How does a small helical protein grip a surface that mixes aromatic rings, flexible methionines and charged groups? It has to cover the greasy parts closely while leaving no polar group buried without a partner. The target here is profilin, an actin-binding protein, from Schistosomatidae, and the binder is a 73-residue miniprotein.

Target sequence: MSADSWDNHCVTYVANNKCLKNLCMTAIDGSHLGTSNPDFRIPPELILQLKSILDGGLDTSIFFMGEKYIVLQHDSSCLVSRCGKKSLIFYATRKICLVGQTVDDDQNNCTQGNFAISRMRDHYERMGY

Starting binder sequence: SAEELAEEFLQDLFELLAEKSAGFSDEEIEDYAESLAAQIKGLPPEEQERLVREIKERASPRAVRVFLRLYNQ

In silico complex, binder last:
Amino acid sequence: MSADSWDNHCVTYVANNKCLKNLCMTAIDGSHLGTSNPDFRIPPELILQLKSILDGGLDTSIFFMGEKYIVLQHDSSCLVSRCGKKSLIFYATRKICLVGQTVDDDQNNCTQGNFAISRMRDHYERMGY
Amino acid sequence: SAEELAEEFLQDLFELLAEKSAGFSDEEIEDYAESLAAQIKGLPPEEQERLVREIKERASPRAVRVFLRLYNQ
Repeated sequence: MSADSWDNHCVTYVANNKCLKNLCMTAIDGSHLGTSNPDFRIPPELILQLKSILDGGLDTSIFFMGEKYIVLQHDSSCLVSRCGKKSLIFYATRKICLVGQTVDDDQNNCTQGNFAISRMRDHYERMGY
Repeated sequence: SAEELAEEFLQDLFELLAEKSAGFSDEEIEDYAESLAAQIKGLPPEEQERLVREIKERASPRAVRVFLRLYNQ
């Protein structure tokens, strides 16, 4: 029931932002909240690794579903990574984490994907989340 | 727990749209209404009906219009 609510927001957001293929939400500790696609789930240990990079960790790559994503940039709340033509974009707020995957094509819209996820992050942060 | 967080967020979002929507920009209304409509659809039908009724009664006309459009998609 509450998991359906998180799923519904992810599904709706992906539908409204065509640069995104998938979107997953977790609590700040990495525990699952919801996903736009049941096959797109971010393991808690990956969430914790992403957060450690934001906190000054030195990893230059991450592994997701057997693929290596190269960390392109990060700041105190955001990390952008890439594997070929697709990107994983990570944002953390006070209470949640957001992971978006961009569509996989020659005109990968990493910038548009980053903007879309940052807007969703702002929505949750404005609410105190 | 994920359930507790979802309940807390939903209540806060509902009250924000119901009580303060008259002062929001069109973009803020779109974002809040999109999130609220999506979250409500995860609830039991009886609870959905109650919350939709309350939004219609309490939110600004502009917010109600946007919310209903997104809820009925």

All structures and outcomes here are computed predictions, not measurements. At the start, the binder's first helix lies against target Trp6, Met127 and Tyr129, while its second runs past target Ser5, His9, Thr12 and His123. Each variant is made from, and compared with, the best design so far, called the working design.

## Variant 1: position 9

Q: What's the predicted binding outcome of Phe9Val?

A: An improvement. In the first helix, binder Phe9 packs against target Trp6, Tyr124, Met127 and Tyr129. Valine gives up Trp6 and Met127 but keeps both tyrosines and the backbone hydrogen bond to Tyr129, while binder Ala38 gains contact with target Thr12. A compact side chain may let the helices settle more comfortably, even though it touches less. Val9 enters the working design.

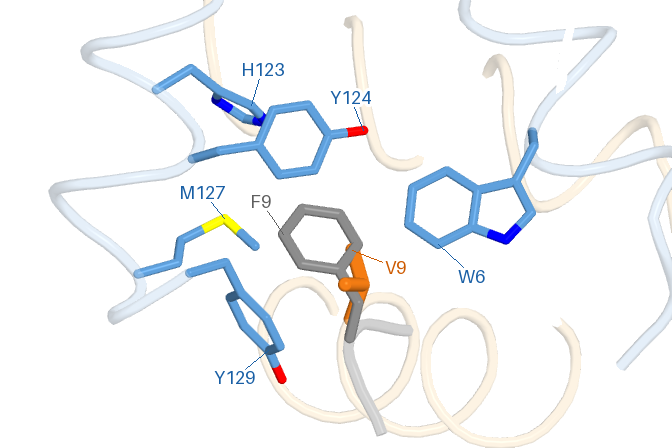
Phe9Val, with the old side chain in gray, the new one in orange, and target Trp6, His123, Tyr124, Met127 and Tyr129 in blue. The close-ups each come from a single predicted structure, whose polar contacts are dashed; the text follows the consensus of the predictions, so the two can differ.

## Variant 2: positions 27 and 38

Q: True or false: Glu27Gln with Ala38Tyr would boost the binder's predicted affinity.

A: False; predicted affinity falls sharply, and no reliable bound arrangement emerges. Binder Glu27 has no lasting target contact in the working design, whereas Ala38 sits against target His9 and Thr12. A tyrosine ring may not fit there, though the two mutations cannot be separated. Neither is kept.

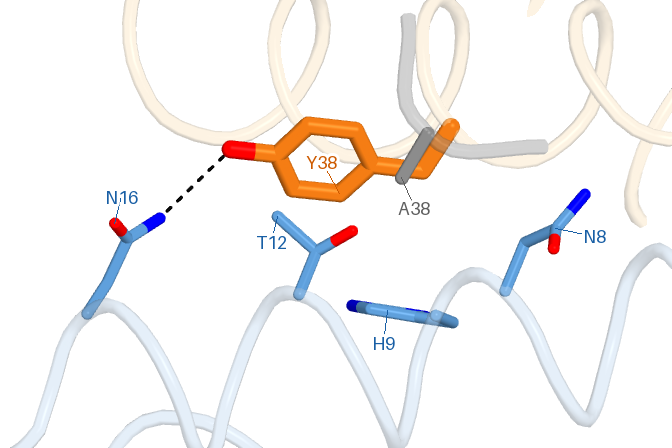
Ala38Tyr, shown with target Asn8, His9, Thr12 and Asn16.

## Variant 3: position 32

Q: How does the Tyr32Asn variant fare against the working design?

A: It is predicted to fare about equally. In the second helix, binder Tyr32 rests on target His123 and Met127 and hydrogen-bonds to Arg126; the shorter asparagine only grazes His123. Contacts elsewhere come and go, including a new one between binder Glu27 and target Arg119, and these may offset the loss. Tyr32 stays.

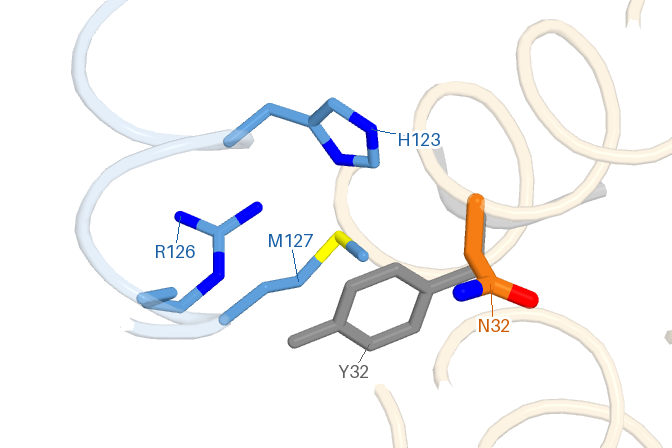
Tyr32Asn, shown with target His123, Arg126 and Met127.

## Variant 4: position 39

Q: Does Gln39Glu favour binding or disfavour it?

A: Neither, it seems from the prediction. Glutamate has much the same shape as binder Gln39 and keeps its packing and backbone hydrogen bond with target Ser5. The hydrogen bond to target Tyr124 disappears, which suggests that it contributes little. The mutation is not carried forward.

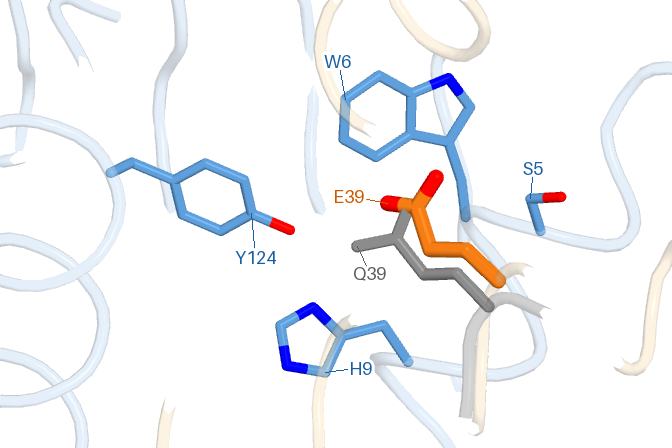
Gln39Glu, shown with target Ser5, Trp6, His9 and Tyr124.

## Variant 5: positions 7 and 34

Q: So if I introduce Glu7Gln and Glu34Met, does binding go down?

A: No, it is predicted to go up. Binder position 7 loses its packing and hydrogen bond with target Met1. At position 34, methionine trades a hydrogen bond to target Asn16 for packing along Thr12, Tyr13 and Asn16, and neighbouring binder Ser35 gains contact with target His9. A flexible nonpolar chain plausibly suits this patch, but the gain belongs to the pair. Both mutations join the working design.

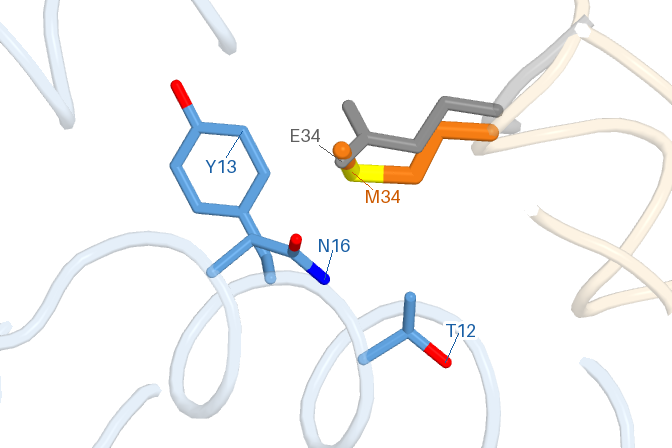
Glu34Met, shown with target Thr12, Tyr13 and Asn16.

## Variant 6: position 12

Q: What's the expected binding outcome of Asp12Tyr?

A: A large reduction. Binder Asp12 hydrogen-bonds to Tyr129, the target's last residue. Tyrosine lies against target Met127 instead, and the backbone hydrogen bonds linking binder Glu8 and Val9 to Tyr129 vanish too. New first-helix contacts with target Met1 do not compensate. The small acidic side chain appears to secure a network around Tyr129, and it is retained.

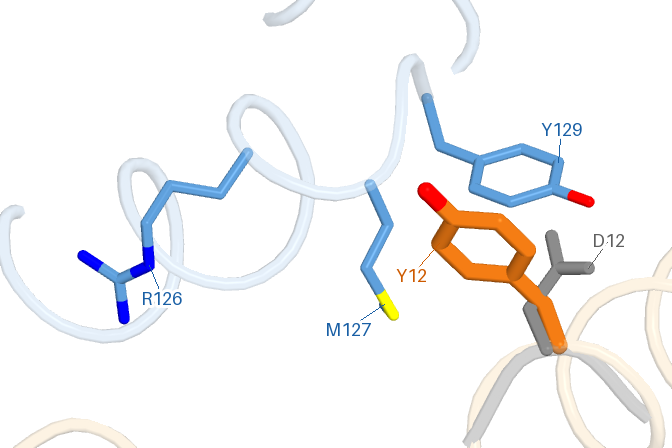
Asp12Tyr, shown with target Arg126, Met127 and Tyr129.

## Variant 7: positions 9 and 42

Q: True or false: Val9Trp with Gly42Tyr would strengthen binding in the model.

A: False; modelled binding is far weaker, and the complex has no dependable pose. Binder Val9 nestles against target Tyr124 and Tyr129, while Gly42 skims target Met1, Asp4, Ser5 and Asn8. Crowding at position 9 would fit the earlier preference for valine over phenylalanine, but either new ring could be responsible. Both are discarded.

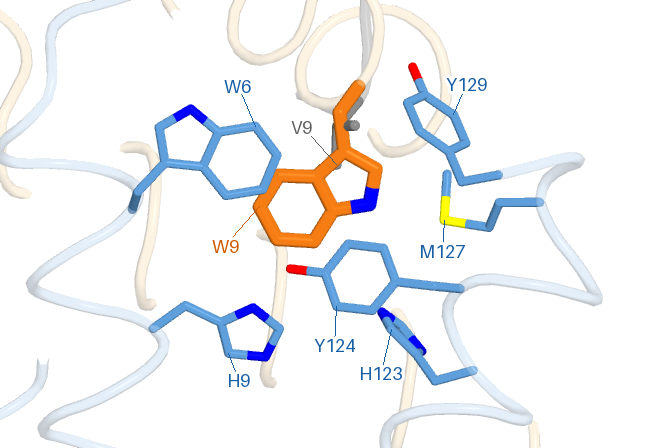
Val9Trp, shown with target Trp6, His9, His123, Tyr124, Met127 and Tyr129.

## Variant 8: position 30

Q: How does Glu30Arg compare with the working design?

A: It fares worse in the prediction. Binder Glu30, in the second helix, has only slight contact with target Arg119, but arginine puts a positive charge close to that positive side chain. Repulsion is the likely cost, since charges interact without needing to pack together. Glu30 stays.

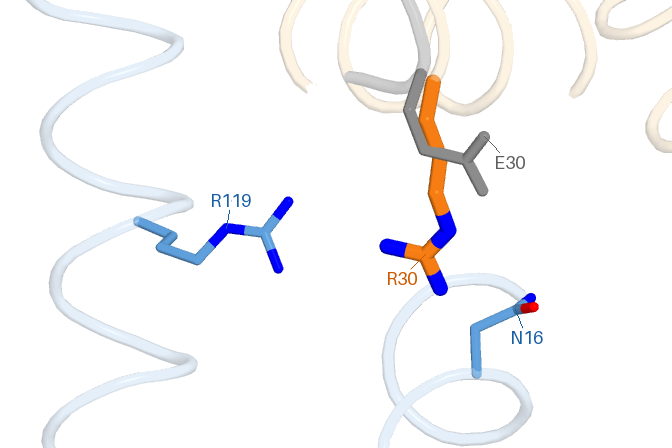
Glu30Arg, shown with target Asn16 and Arg119.

## Variant 9: position 5

Q: Does Leu5Gln favour predicted binding or disfavour it?

A: It strongly disfavours it. Near the start of the first helix, binder Leu5 packs against target Trp6 and Tyr129; glutamine keeps only Trp6. A polar amide is probably a poor substitute for leucine between these aromatic rings, where it must shed water for little return. Leu5 is retained.

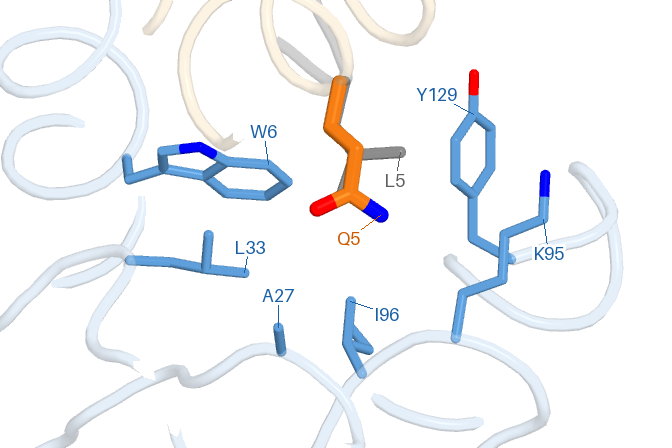
Leu5Gln, shown with target Trp6, Leu33, Tyr129 and nearby residues.

## Variant 10: position 8

Q: So if I introduce Glu8Gln, does binding go down?

A: Yes, it is predicted to drop. Like binder Glu8, glutamine packs on target Tyr129 and keeps the backbone hydrogen bond to it, and binder Leu5 even gains contact with target Leu33. These contacts do not explain the decline. Lost charge may matter, since Glu8 forms a salt bridge with target Lys95 in the starting design. Glu8 stays.

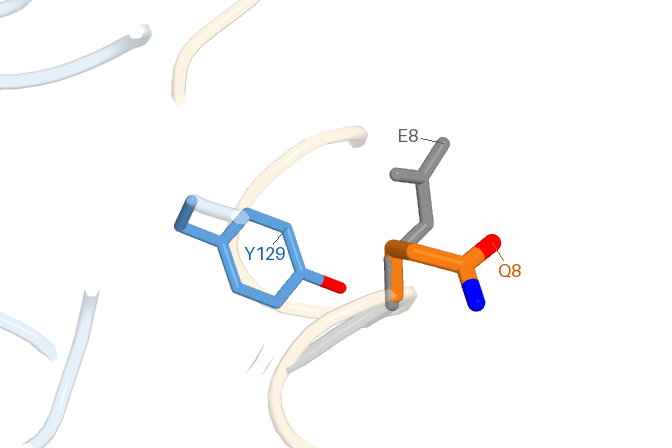
Glu8Gln, shown with target Tyr129.

## Variant 11: position 39

Q: What's the computed binding outcome of Gln39Phe?

A: An improvement. In the working design, binder Gln39 packs only on target Ser5. Phenylalanine reaches Trp6 and His9 as well, with a backbone hydrogen bond to Ser5, and binder Leu16 picks up contact with target Met127. The ring seems to cover an aromatic patch that neither glutamine nor glutamate exploits. Phe39 is carried forward.

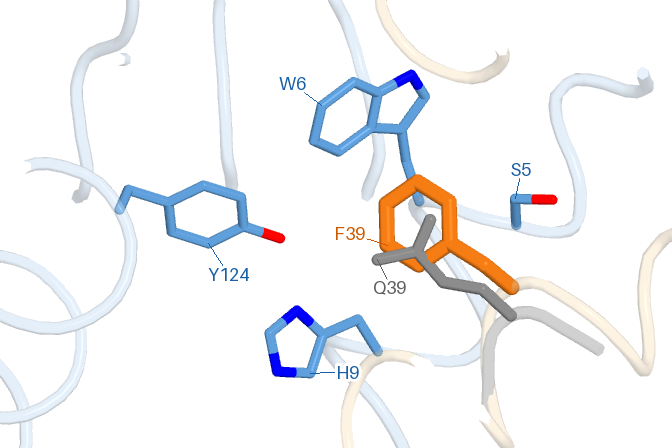
Gln39Phe, shown with target Ser5, Trp6, His9 and Tyr124.

## Variant 12: position 41

Q: True or false: Lys41Asn would raise predicted affinity for the target.

A: False; predicted affinity stays level. Late in the binder's second helix, lysine and asparagine alike only brush target Asn8. Neither length nor charge seems to count for much at this edge of the interface. Lys41 remains.

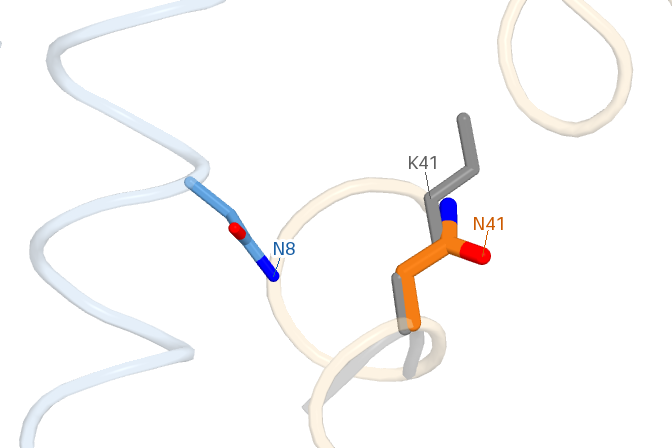
Lys41Asn, shown with target Asn8.

## Variant 13: position 7

Q: Could you describe how the Gln7Phe variant fares against the working design?

A: About equally, according to the model. Binder Gln7 now rests against target Met1, and phenylalanine does the same, while the salt bridge from binder Asp31 to target Arg126 is lost. Met1 lies at a probably mobile chain end, which may offer a ring little firm support. The mutation is not kept.

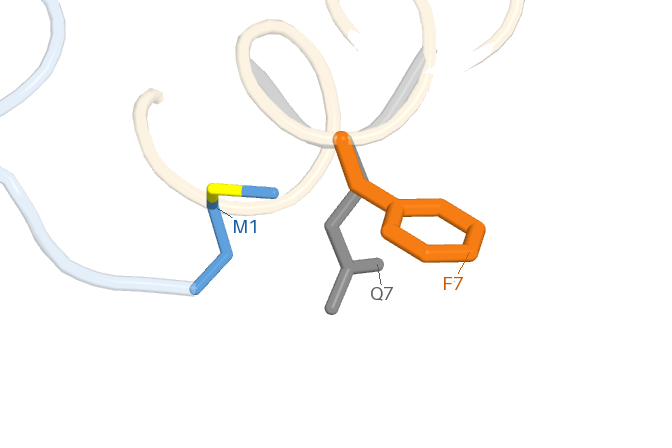
Gln7Phe, shown with target Met1.

## Variant 14: position 42

Q: Is Gly42Pro expected to favour binding or disfavour it?

A: Neither, it seems. Binder Gly42 passes lightly over target Ser2, Asp4, Ser5 and Asn8, whereas proline packs on Asp4 and Ser5. Proline often disrupts helices, but here it sits at the end of one, where the strain may be small or balanced by the added contact. Gly42 stays.

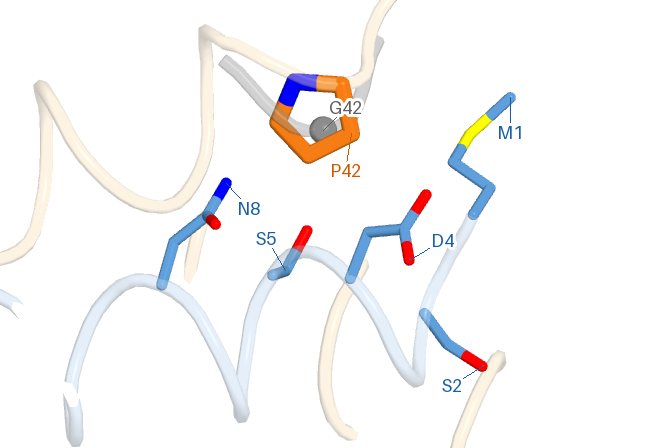
Gly42Pro, shown with target Met1, Ser2, Asp4, Ser5 and Asn8.

## Variant 15: position 43

Q: So if I introduce Leu43Ile, does binding go down?

A: No, it holds steady in the prediction. Binder Leu43, in the loop after the second helix, packs on target Met1, which the differently branched isoleucine scarcely reaches. This again suggests that contact with Met1 is worth little. The working design is unchanged.

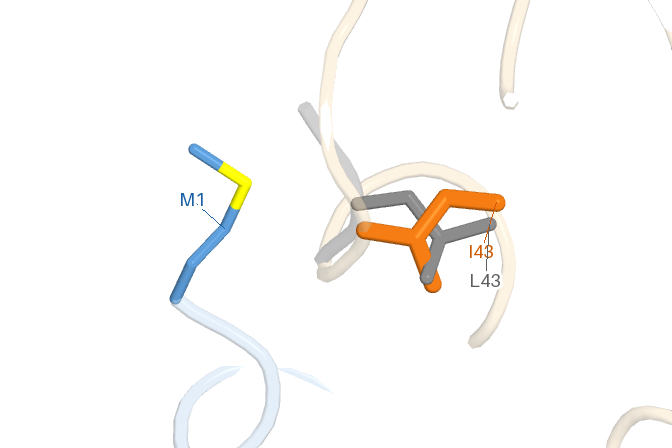
Leu43Ile, shown with target Met1.

## Variant 16: position 34

Q: What's the modelled binding outcome of Met34Gly?

A: A reduction. Removing the binder's side chain ends its packing on target Thr12, Tyr13 and Asn16. Binder Asp31 also loses contact with target His123, as does binder Ser35 with target His9. This supports a real role for methionine, though glycine may also loosen the helix. Met34 is retained.

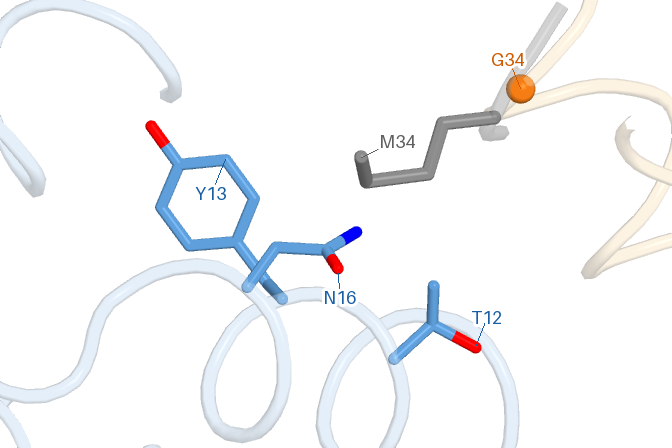
Met34Gly, shown with target Thr12, Tyr13 and Asn16.

## Variant 17: position 7

Q: True or false: Gln7Val would boost the binder's computed affinity.

A: False; computed affinity is about the same. The short valine makes no lasting target contact, giving up the one between binder Gln7 and target Met1. With glutamine, phenylalanine and valine all comparable, position 7 looks permissive. Gln7 stays.

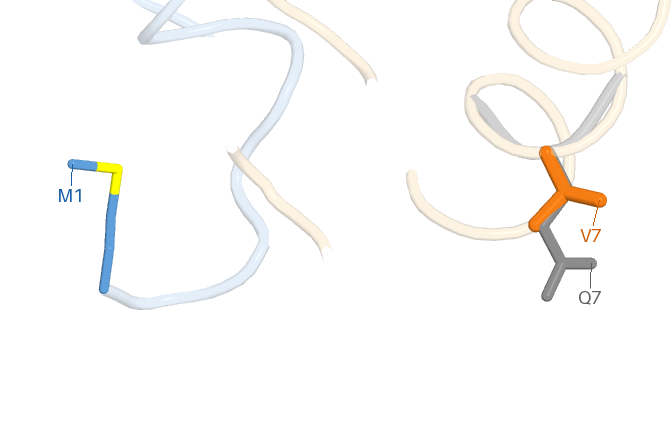
Gln7Val, shown with target Met1.

## Variant 18: positions 9 and 28

Q: How does Val9Leu with Glu28Tyr fare against the working design?

A: It is predicted to fare about equally. Binder Leu9 keeps valine's contacts and extends to target Trp6 and Met127, while binder Tyr28 and Tyr32 now pack on target Arg126. However, binder Asp12 stops packing on target Tyr129, and binder Asp31 loses its salt bridge to Arg126. Gains and losses may cancel, so leucine looks tolerable, at least in this pairing. Neither mutation is adopted.

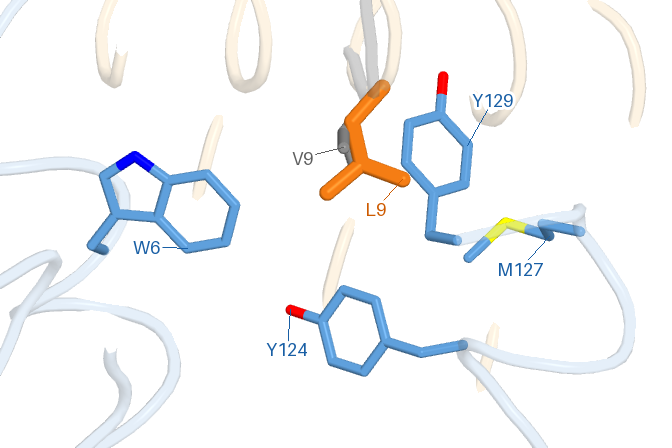
Val9Leu, shown with target Trp6, Tyr124, Met127 and Tyr129.

## Variant 19: positions 12 and 38

Q: Does Asp12Lys with Ala38Thr favour binding or disfavour it?

A: The prediction is that it disfavours it. Binder Lys12 packs on target Met127 and Tyr129, but the hydrogen bonds to Tyr129 from Asp12 and the binder's Val9 backbone are gone. Binder Thr38 keeps alanine's contacts with target Asn8 and His9 and adds Thr12, while binder Met34 loses target Tyr13. The echo of Asp12Tyr points toward position 12, though threonine may share the blame. Neither is kept.

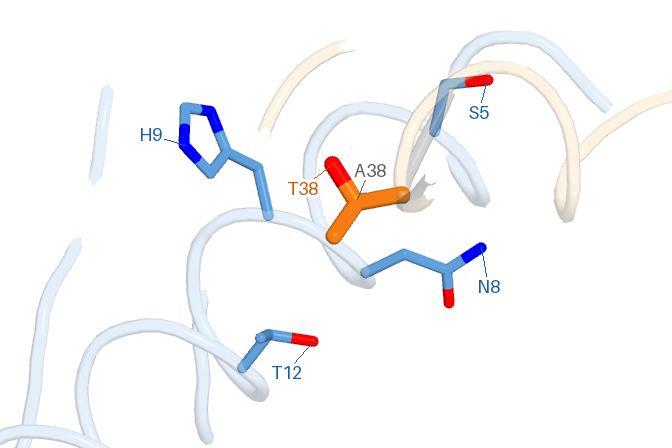
Ala38Thr, shown with target Ser5, Asn8, His9 and Thr12.

## What this target wants

The best design overall is variant 11, carrying Phe9Val, Glu7Gln, Glu34Met and Gln39Phe. It has a confidently modelled interface and is predicted to bind far better than the starting design.

Final binder sequence: SAEELAQEVLQDLFELLAEKSAGFSDEEIEDYAMSLAAFIKGLPPEEQERLVREIKERASPRAVRVFLRLYNQ

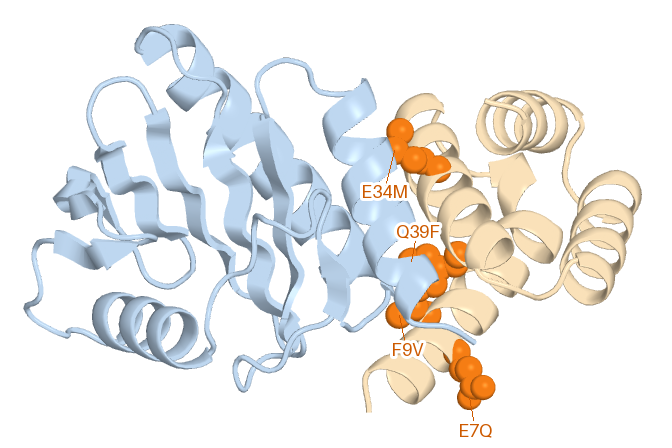
The whole final complex, with the target in pale blue, the binder in pale orange, and side chains that differ from the start as orange spheres.

On the binder's first helix, the predictions favour a close fit around target Trp6 and Tyr129: nonpolar leucine at position 5, glutamate at 8, a modest aliphatic side chain such as valine at 9, and hydrogen-bonding aspartate at 12. On the second helix, they favour methionine at 34 across target Thr12, Tyr13 and Asn16, and phenylalanine at 39 against target Ser5, Trp6 and His9. Alanine is the cautious choice at 38, although larger residues appear there only in paired mutations. Binder positions 7, 32, 41, 42 and 43 each accept some change with little predicted effect.

The predictions argue against a polar amide at binder position 5, loss of the acid at 8 or 12, glycine at 34, and positive charge at 30 beside target Arg119. Large rings at 9, 38 and 42 are also suspect, with less certainty for the last two. Extra contact alone is a poor guide: the favoured designs add nonpolar cover where there is room and preserve the hydrogen bonds to target Tyr129.